Substitutions in a nanobody against the sulfur carrier ThiS

The difficulty of this site is that it asks for two kinds of chemistry within a small area. A greasy strip of valine, leucine and phenylalanine has to be covered by nonpolar side chains, yet glutamates and arginines stand at its edges, where a binder must offer the right charge. The target is ThiS from Carboxydocella, a small ubiquitin-like protein that carries sulfur for thiamine synthesis, and the binder is a nanobody.

Structures and outcomes alike were computed, not measured: the effect of each substitution was inferred from how a structure prediction model scored the interface. Each mutant was built on the best design so far, the template, and replaced it only if predicted to be better. Numbering runs sequentially along each chain.

Target sequence: MVEILLNGQPTSIEAGTTIAALLASKNLNPQLVVVEVNREIIDRNRFAEVALNPGDQVEIVKFLGGG

Starting binder sequence: QVQLQESGGGLVQAGGSLRLSCAASGNVSSILIMGWYRQAPGKEREFVAGIARTVTLFADSVKGRFTISRDNAKNTVYLQMNSLKPEDTAVYYCAALERATKRMYWGQGTQVTVSS

Folding the sequences together gives this model.
């Protein structure tokens, strides 16, 4: 288990968790969110390949996609 | 504080195109996402499209027909609406989401009417 800062809150995740896996665990549609890691916007096509590291500052932002 | 000014609404025949603009002023560096919502009479306001740098978001109902772009030098976002349908008739609101607070700022709205 490693700790990240998710939307300002300390959050425990399994080591090697990708952005895609994090979104799935929270039942979030990757087409309807913007994700920043350490203040860098991460393109949707990289969600499955980018693993989160201990201490990463992760922001998941919904611009209320959808319907 | 952020101010948003929409333009480009109007009357158009079904199948036609219209381009909306939204100019942002004030503390524009604080904006993470800009985009568009719409509200038809008797319905709740609904998301249409958004843009954060190069990342774009679309409601399913407009995918493939609408595109969104941003001119950073002018702090302006454009909604290109193609293949318009009467169902697209609504007041279109520009919206901006502030990065730090997640606060939403809204424009005044511009009417889009699509006649059959």

In the starting model, the binder's Leu32 and Ile33 (CDR1), Ala52 and Leu57 (CDR2) and Leu97 and Met104 (CDR3) covered the target's Leu32, Val33, Val34, Val61 and Phe63. Framework residues Tyr37 and Phe47 lay against the target's Phe63 and Leu64. Arg99 paired with the target's Glu36 and Lys102 with its Glu59, while Arg53 rested on Ile41 and the backbone of Thr56 hydrogen-bonded to Arg44.

1. What lysine in place of Arg53 together with arginine in place of Lys102 did, basically, was leave predicted binding about as it was, so the template stood. Lys53 only grazed the target's Ile41, which Arg53 had covered. Arg102 kept the salt bridge to Glu59 but lost its contact with Val61. Both substitutions preserved positive charge, which may be why so little changed.

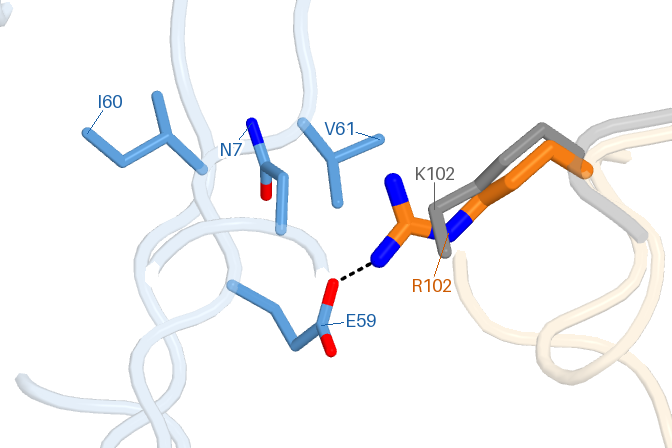
Close-up of arginine (orange) in place of the binder's Lys102 (gray), with the target's Asn7, Glu59, Ile60 and Val61 in blue. Each close-up shows one of several predicted models, with close polar atoms joined by dashes; the text follows the consensus of the predictions, so the two can differ.

2. The mutant bearing isoleucine in place of Ala52 and tyrosine in place of Arg99 was predicted to underperform the template. Ala52 had sat against the target's Val34, and Arg99 had paired with Glu36. The mutant's placement was too uncertain for its new contacts to be read. Tyrosine carries no charge to answer Glu36, a likely handicap, but the pair does not show which substitution did the harm.

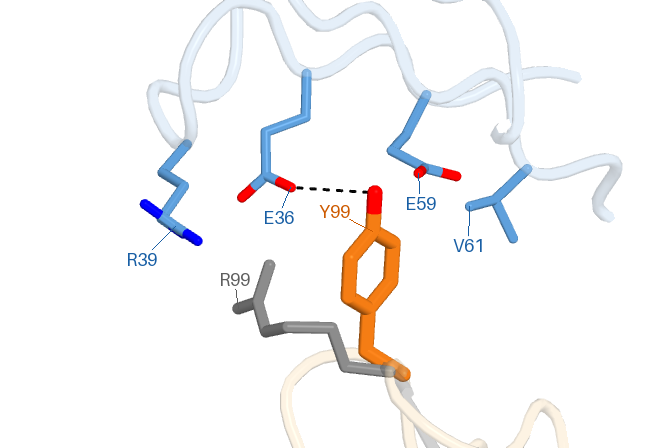
Close-up of tyrosine in place of the binder's Arg99, with the target's Glu36, Arg39, Glu59 and Val61.

3. Tried arginine in place of Lys102 alone; binding to the target held about steady, per model, and the template was kept. Arg102 retained the salt bridge to the target's Glu59 and added a hydrogen bond to Asn7, but no longer lay against Val61. Elsewhere, Tyr37 lost its contact with Leu64. The gains and losses perhaps cancelled out.

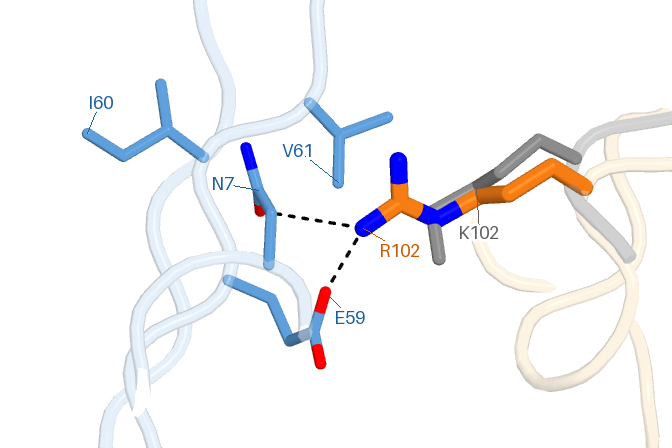
Close-up of arginine alone in place of the binder's Lys102, with the target's Asn7, Glu59, Ile60 and Val61.

4. The mutant with tryptophan in place of Met34, modelled in complex with the target, was seemingly little different as a binder, and the template was retained. This CDR1 residue only brushed the target's Phe63 before the substitution, and the much larger tryptophan did no more. A side chain so far from the main contacts probably has little to contribute.

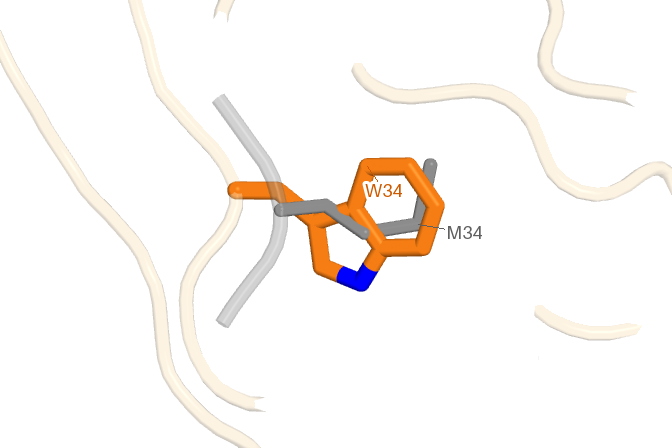
Close-up of tryptophan in place of the binder's Met34; no target residue lies close enough to be drawn.

5. What threonine in place of Ala100 did, basically, was leave predicted binding about as it was, and it was not carried forward. Neither side chain at this CDR3 position held a steady contact with the target. Around it, Leu57 gained contact with the target's Phe63, while Leu97 and Met104 lost theirs and Tyr37 came away from Leu64. Threonine's hydroxyl apparently found no partner in this pose.

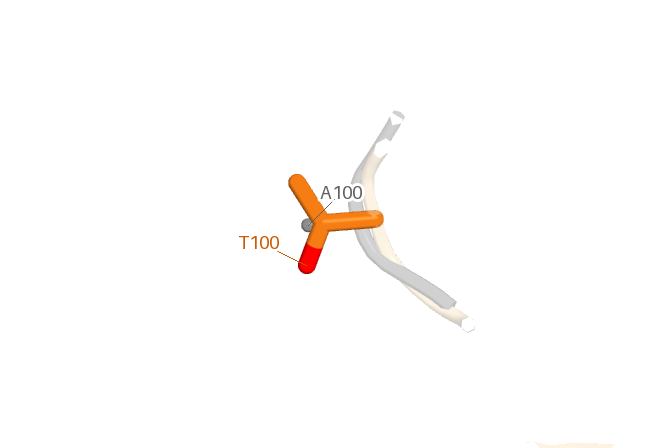
Close-up of threonine in place of the binder's Ala100; no target residue lies close enough to be drawn.

6. The mutant bearing only lysine in place of Arg53 was predicted to perform much like the template, which stayed in place. As in the first mutant, Lys53 merely skimmed the target's Ile41, where Arg53 had made fuller contact. Since the charge was unchanged and the contact lay at the edge of the site, the loss was probably minor.

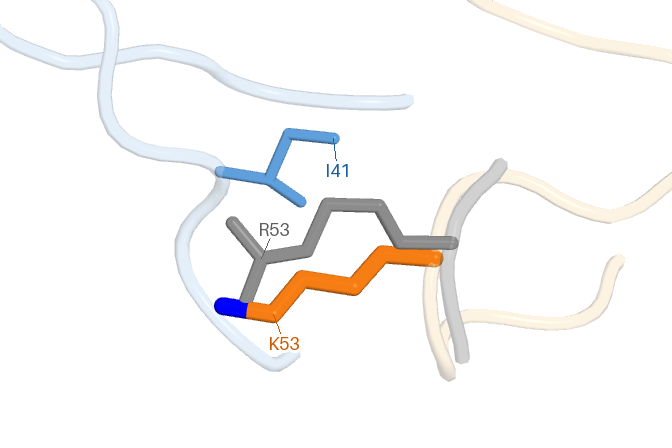
Close-up of lysine in place of the binder's Arg53, with the target's Ile41.

7. Tried asparagine in place of Ile33 with isoleucine in place of Val55; binding to the target dropped, per model. Ile33 had covered the target's Val34 and Phe63, whereas Val55 had only light contacts with Ile41, Asp43 and Arg44. The mutant's pose could not be trusted in detail. A polar amide suits a greasy surface poorly, so Asn33 is the likelier culprit, though the two were not separated.

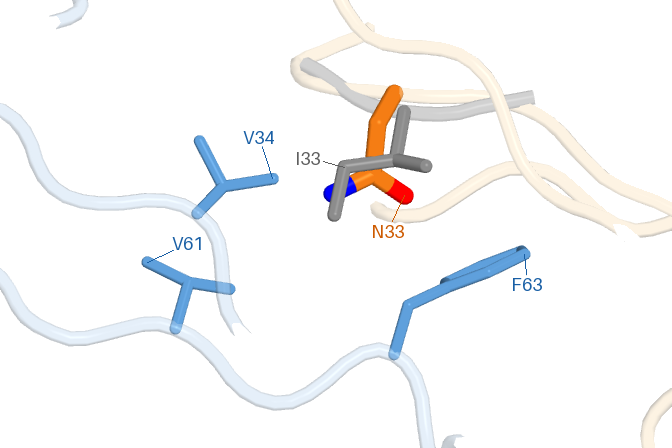
Close-up of asparagine in place of the binder's Ile33, laid onto the earlier design's pose, with the target's Val34, Val61 and Phe63.

8. The mutant with threonine in place of Leu97 and arginine in place of Lys102, modelled in complex with the target, was seemingly a stronger binder. Both substitutions were carried forward in a new template. The pose shifted: Thr97 barely met the target's Val61, and Tyr37 and Phe47 left Phe63. In return, Arg102 bonded to Asn7 and to the backbone of Ile60, while keeping Glu59 and Val61. Tyr37 reached the backbone of Gly65, and Val55 moved onto Phe63. Arginine can serve several polar partners at once, which may have helped, but it was neutral alone, and Thr97 was not tried by itself.

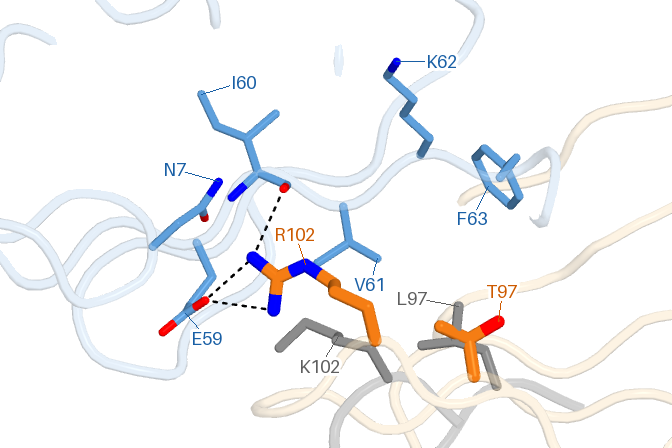
Close-up of threonine in place of the binder's Leu97 and arginine in place of Lys102, with the target's Asn7, Glu59, Ile60, Val61, Lys62 and Phe63.

9. What serine in place of Thr54 and isoleucine in place of Met104 did, basically, was reduce predicted binding. Thr54 had only grazed the target's Asp43, while Met104 had lain against Gly65. No reliable arrangement emerged for the mutant. Both substitutions are chemically mild, and the contacts do not explain the drop or say which one caused it.

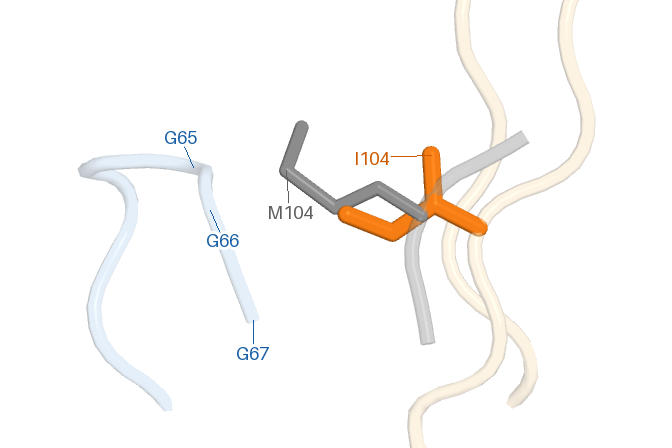
Close-up of isoleucine in place of the binder's Met104, with the target's Gly65, Gly66 and Gly67.

10. The mutant bearing isoleucine in place of Arg99 was predicted to underperform the template by a wide margin. Arg99 had formed a salt bridge with the target's Glu36 and lain along Arg39, despite the like charge there. With isoleucine, the model no longer settled on a dependable pose. This was a lone substitution, so the loss belongs to it, probably because an uncharged side chain cannot pair with Glu36.

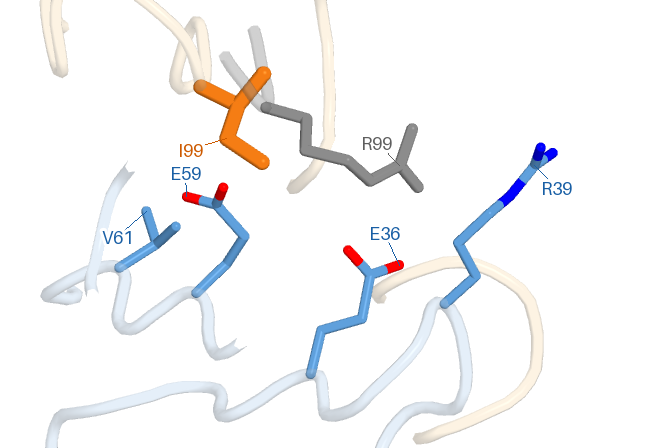
Close-up of isoleucine in place of the binder's Arg99, with the target's Glu36, Arg39, Glu59 and Val61.

11. Tried proline in place of Ile51 and phenylalanine in place of Leu57; binding to the target dropped sharply, per model. Ile51 had only brushed the target's Phe63, but Leu57 had covered both Leu32 and Phe63. The mutant's contacts were too uncertain to read. Proline's rigidity may have disturbed CDR2, yet the bulkier Phe57 could equally be to blame.

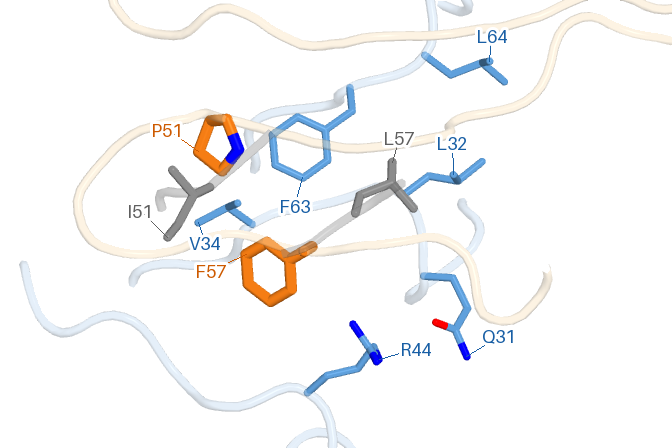
Close-up of proline in place of the binder's Ile51 and phenylalanine in place of Leu57, with the target's Gln31, Leu32, Val34, Arg44, Phe63 and Leu64.

12. The mutant with glutamine in place of Ser29, modelled in complex with the target, was seemingly little different as a binder, and the template was kept. Ser29 had scarcely met the target's Arg39, and Gln29 made no steady contact at all. Arg53 gained a hydrogen bond to the backbone of Ile41. With so little contact at position 29 to begin with, there was probably little to lose.

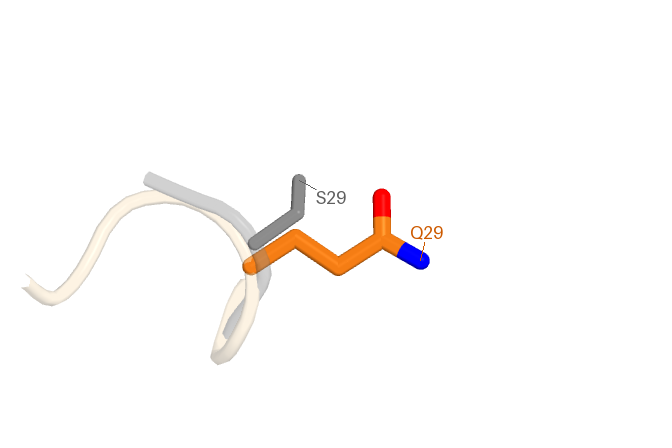
Close-up of glutamine in place of the binder's Ser29; no target residue lies close enough to be drawn.

13. What isoleucine in place of Leu32 and proline in place of Leu57 did, basically, was reduce predicted binding. Ile32 kept the target's Val34, Glu36 and Val61 but lost Ile41, and Pro57 kept Phe63 but lost Leu32. The hydrogen bond from the backbone of Thr56 to Arg44 also disappeared. New hydrogen bonds from Tyr37 and Arg53 to the target's backbone did not make up for this. Reduced greasy contact may be the reason, but the shares of the two substitutions are unknown.

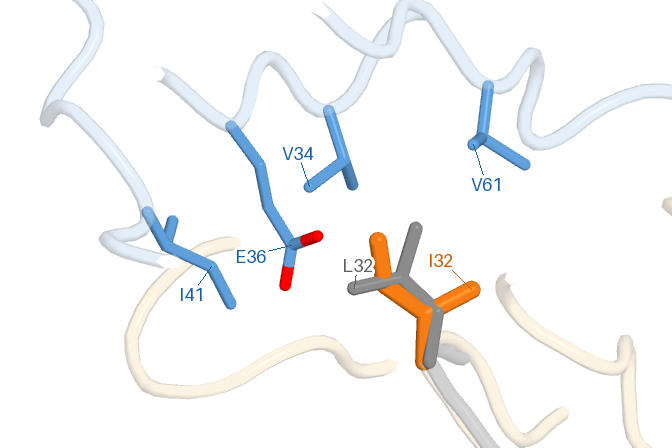
Close-up of isoleucine in place of the binder's Leu32, with the target's Val34, Glu36, Ile41 and Val61.

14. The mutant bearing threonine in place of Val55 and proline in place of Thr97 was predicted to fall far short of the template. Val55 had rested on the target's Phe63, and Thr97 had lightly touched Val61. Afterwards the pose was not dependable. Threonine is more polar than valine and so perhaps less suited to Phe63, but Pro97 may have done as much harm or more.

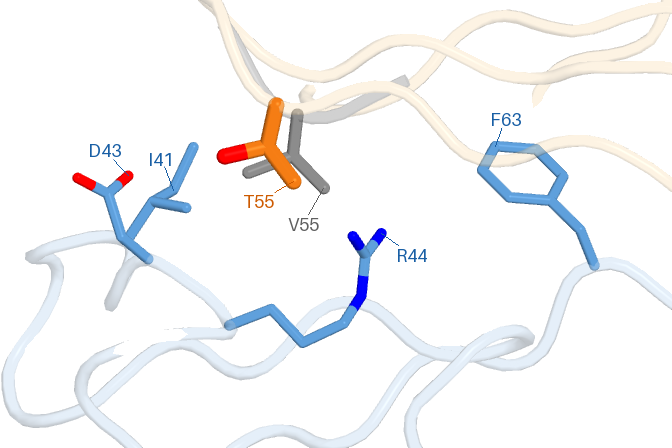
Close-up of threonine in place of the binder's Val55, with the target's Ile41, Asp43, Arg44 and Phe63.

15. Tried threonine in place of Val28 and lysine in place of Arg53; binding to the target rose, per model, and both were carried forward in a new template. Residue 28 made no steady contact before or after, and Lys53 lay on the target's Ile41 as Arg53 had. Arg99 gained contact with Glu59, while Arg102 rested on Asn7 but gave up its hydrogen bond there and its salt bridge to Glu59. These contacts do not clearly explain the gain. Lys53 had been neutral alone in the starting design, and Thr28 was not isolated.

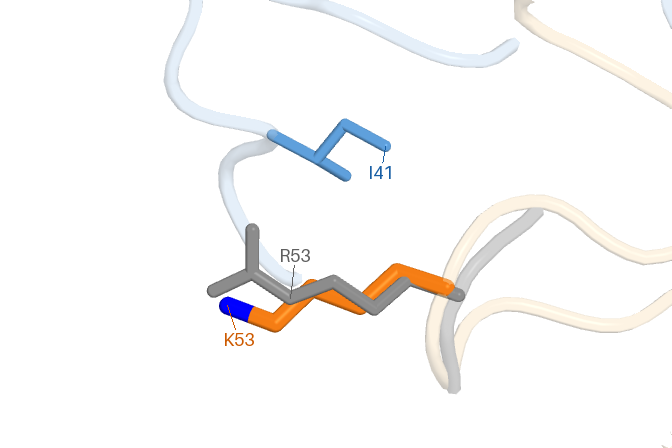
Close-up of lysine in place of the binder's Arg53, with the target's Ile41.

16. The mutant with glutamine in place of Ala52 and phenylalanine in place of Leu57, modelled in complex with the target, was seemingly a much weaker binder. Ala52 had sat against the target's Val34, and Leu57 against Leu32 and Phe63. No firm placement remained from which to read new contacts. Both new side chains are larger than the old, so crowding is a plausible cause, though not one that can be assigned to either position.

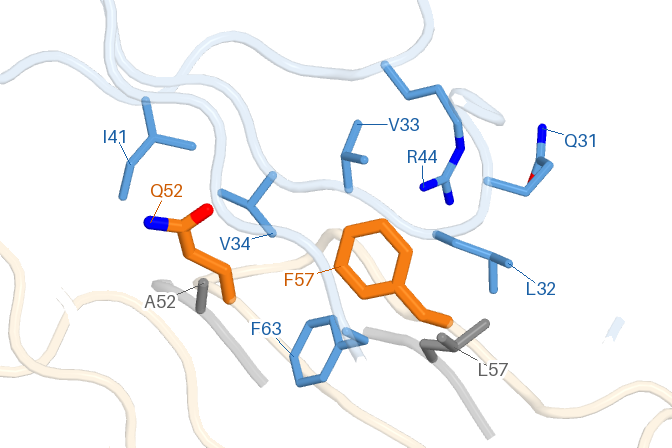
Close-up of glutamine in place of the binder's Ala52 and phenylalanine in place of Leu57, with the target's Gln31, Leu32, Val33, Val34, Ile41, Arg44 and Phe63.

17. What asparagine in place of Ala52 did, basically, was reduce predicted binding by a large margin. Ala52 had made a small nonpolar contact with the target's Val34, and the mutant gave no trustworthy pose. Here position 52 was changed alone, so the loss is its own. Asparagine is both larger and more polar than alanine, and either property could be at fault beside a valine.

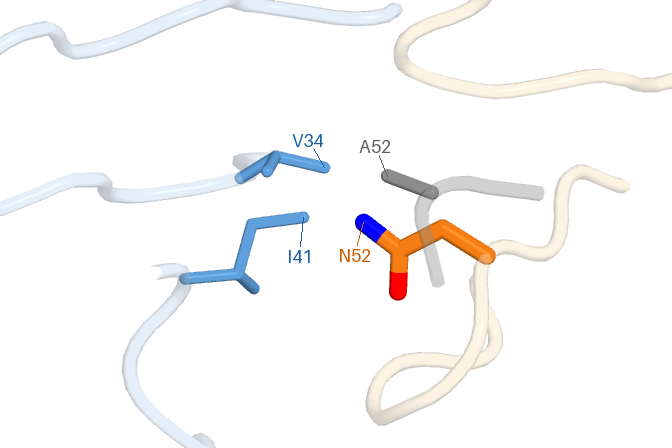
Close-up of asparagine in place of the binder's Ala52, with the target's Val34 and Ile41.

18. The mutant bearing phenylalanine in place of Leu32 was predicted to underperform the template badly. Leu32 had covered the target's Val34, Ile41 and Val61 together, and the model could not place the mutant with any assurance. Phenylalanine is also nonpolar, so greasiness was not what was lost. Its larger, flat ring probably fits poorly where leucine had fitted.

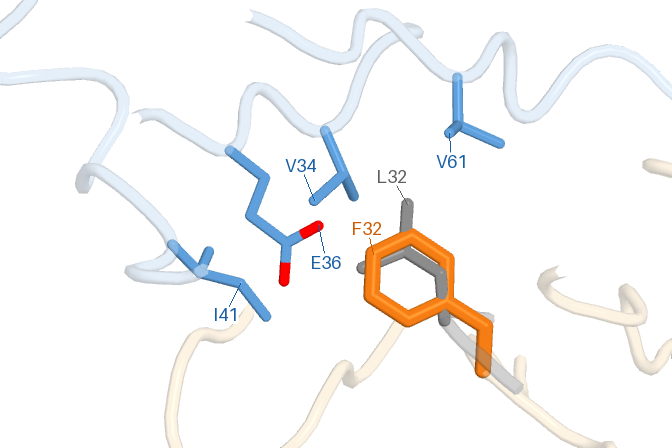
Close-up of phenylalanine in place of the binder's Leu32, with the target's Val34, Glu36, Ile41 and Val61.

19. Tried threonine in place of Ala100 once more, now on the newer template; binding to the target rose strongly, per model, and the substitution was kept. Ala100 had barely met the target's Glu59. Thr100 hydrogen-bonded to it through both backbone and side chain, and Thr97 settled onto Val61. Lys53 lost Ile41, and Arg99 no longer lay against Glu36. Threonine's hydroxyl can bond to a glutamate where alanine's methyl cannot, a likely source of the gain. The same substitution had been neutral in the starting design, where it did not reach Glu59.

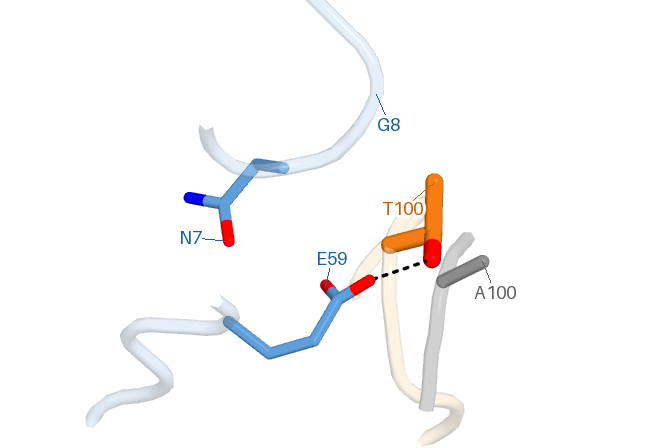
Close-up of threonine in place of the binder's Ala100, with the target's Asn7, Gly8 and Glu59.

The last mutant was the overall best, predicted to bind far better than the starting design. It carried Thr28, Lys53, Thr97, Thr100 and Arg102, and its modelled interface was confident.

Final binder sequence: QVQLQESGGGLVQAGGSLRLSCAASGNTSSILIMGWYRQAPGKEREFVAGIAKTVTLFADSVKGRFTISRDNAKNTVYLQMNSLKPEDTAVYYCAATERTTRRMYWGQGTQVTVSS

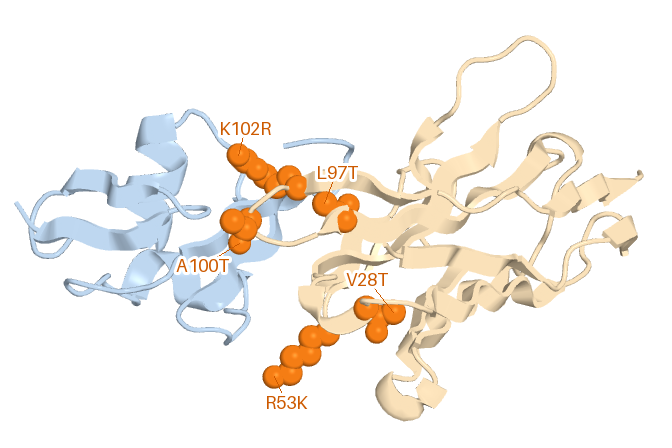
The whole final complex, with the target in pale blue, the binder in pale orange and the side chains that differ from the start as orange spheres.

What this target wants, as far as the predictions favor anything, is a closely fitted greasy center with polar partners at its edge. Leucine was favored at binder position 32, over the target's Val34, Ile41 and Val61; phenylalanine there was costly by itself. Position 52, beside Val34, favored alanine: asparagine failed alone, and isoleucine and glutamine failed in company. Nonpolar side chains also seemed to suit positions 33, 55 and 57, facing Phe63 and its neighbors, but every test there came in a pair, so that advice is weaker.

At the edge, position 99 favored arginine to answer Glu36, and uncharged replacements are best avoided. Position 100 favored threonine for Glu59, but only once the surrounding design had changed. Position 102 accepted either lysine or arginine; in the final model, arginine hydrogen-bonded to the backbone of Gly67 and lay against Asn7 and Val61. Positions 29 and 34 mattered little in the swaps tried. Prolines at 51, 57 and 97 appeared only in losing pairs, a reason for caution, not a verdict. Tyr37 and Phe47 touched the target but were never varied. Because Thr100 went from neutral to strongly favorable, a neutral substitution near Glu59 deserves another try whenever the template changes.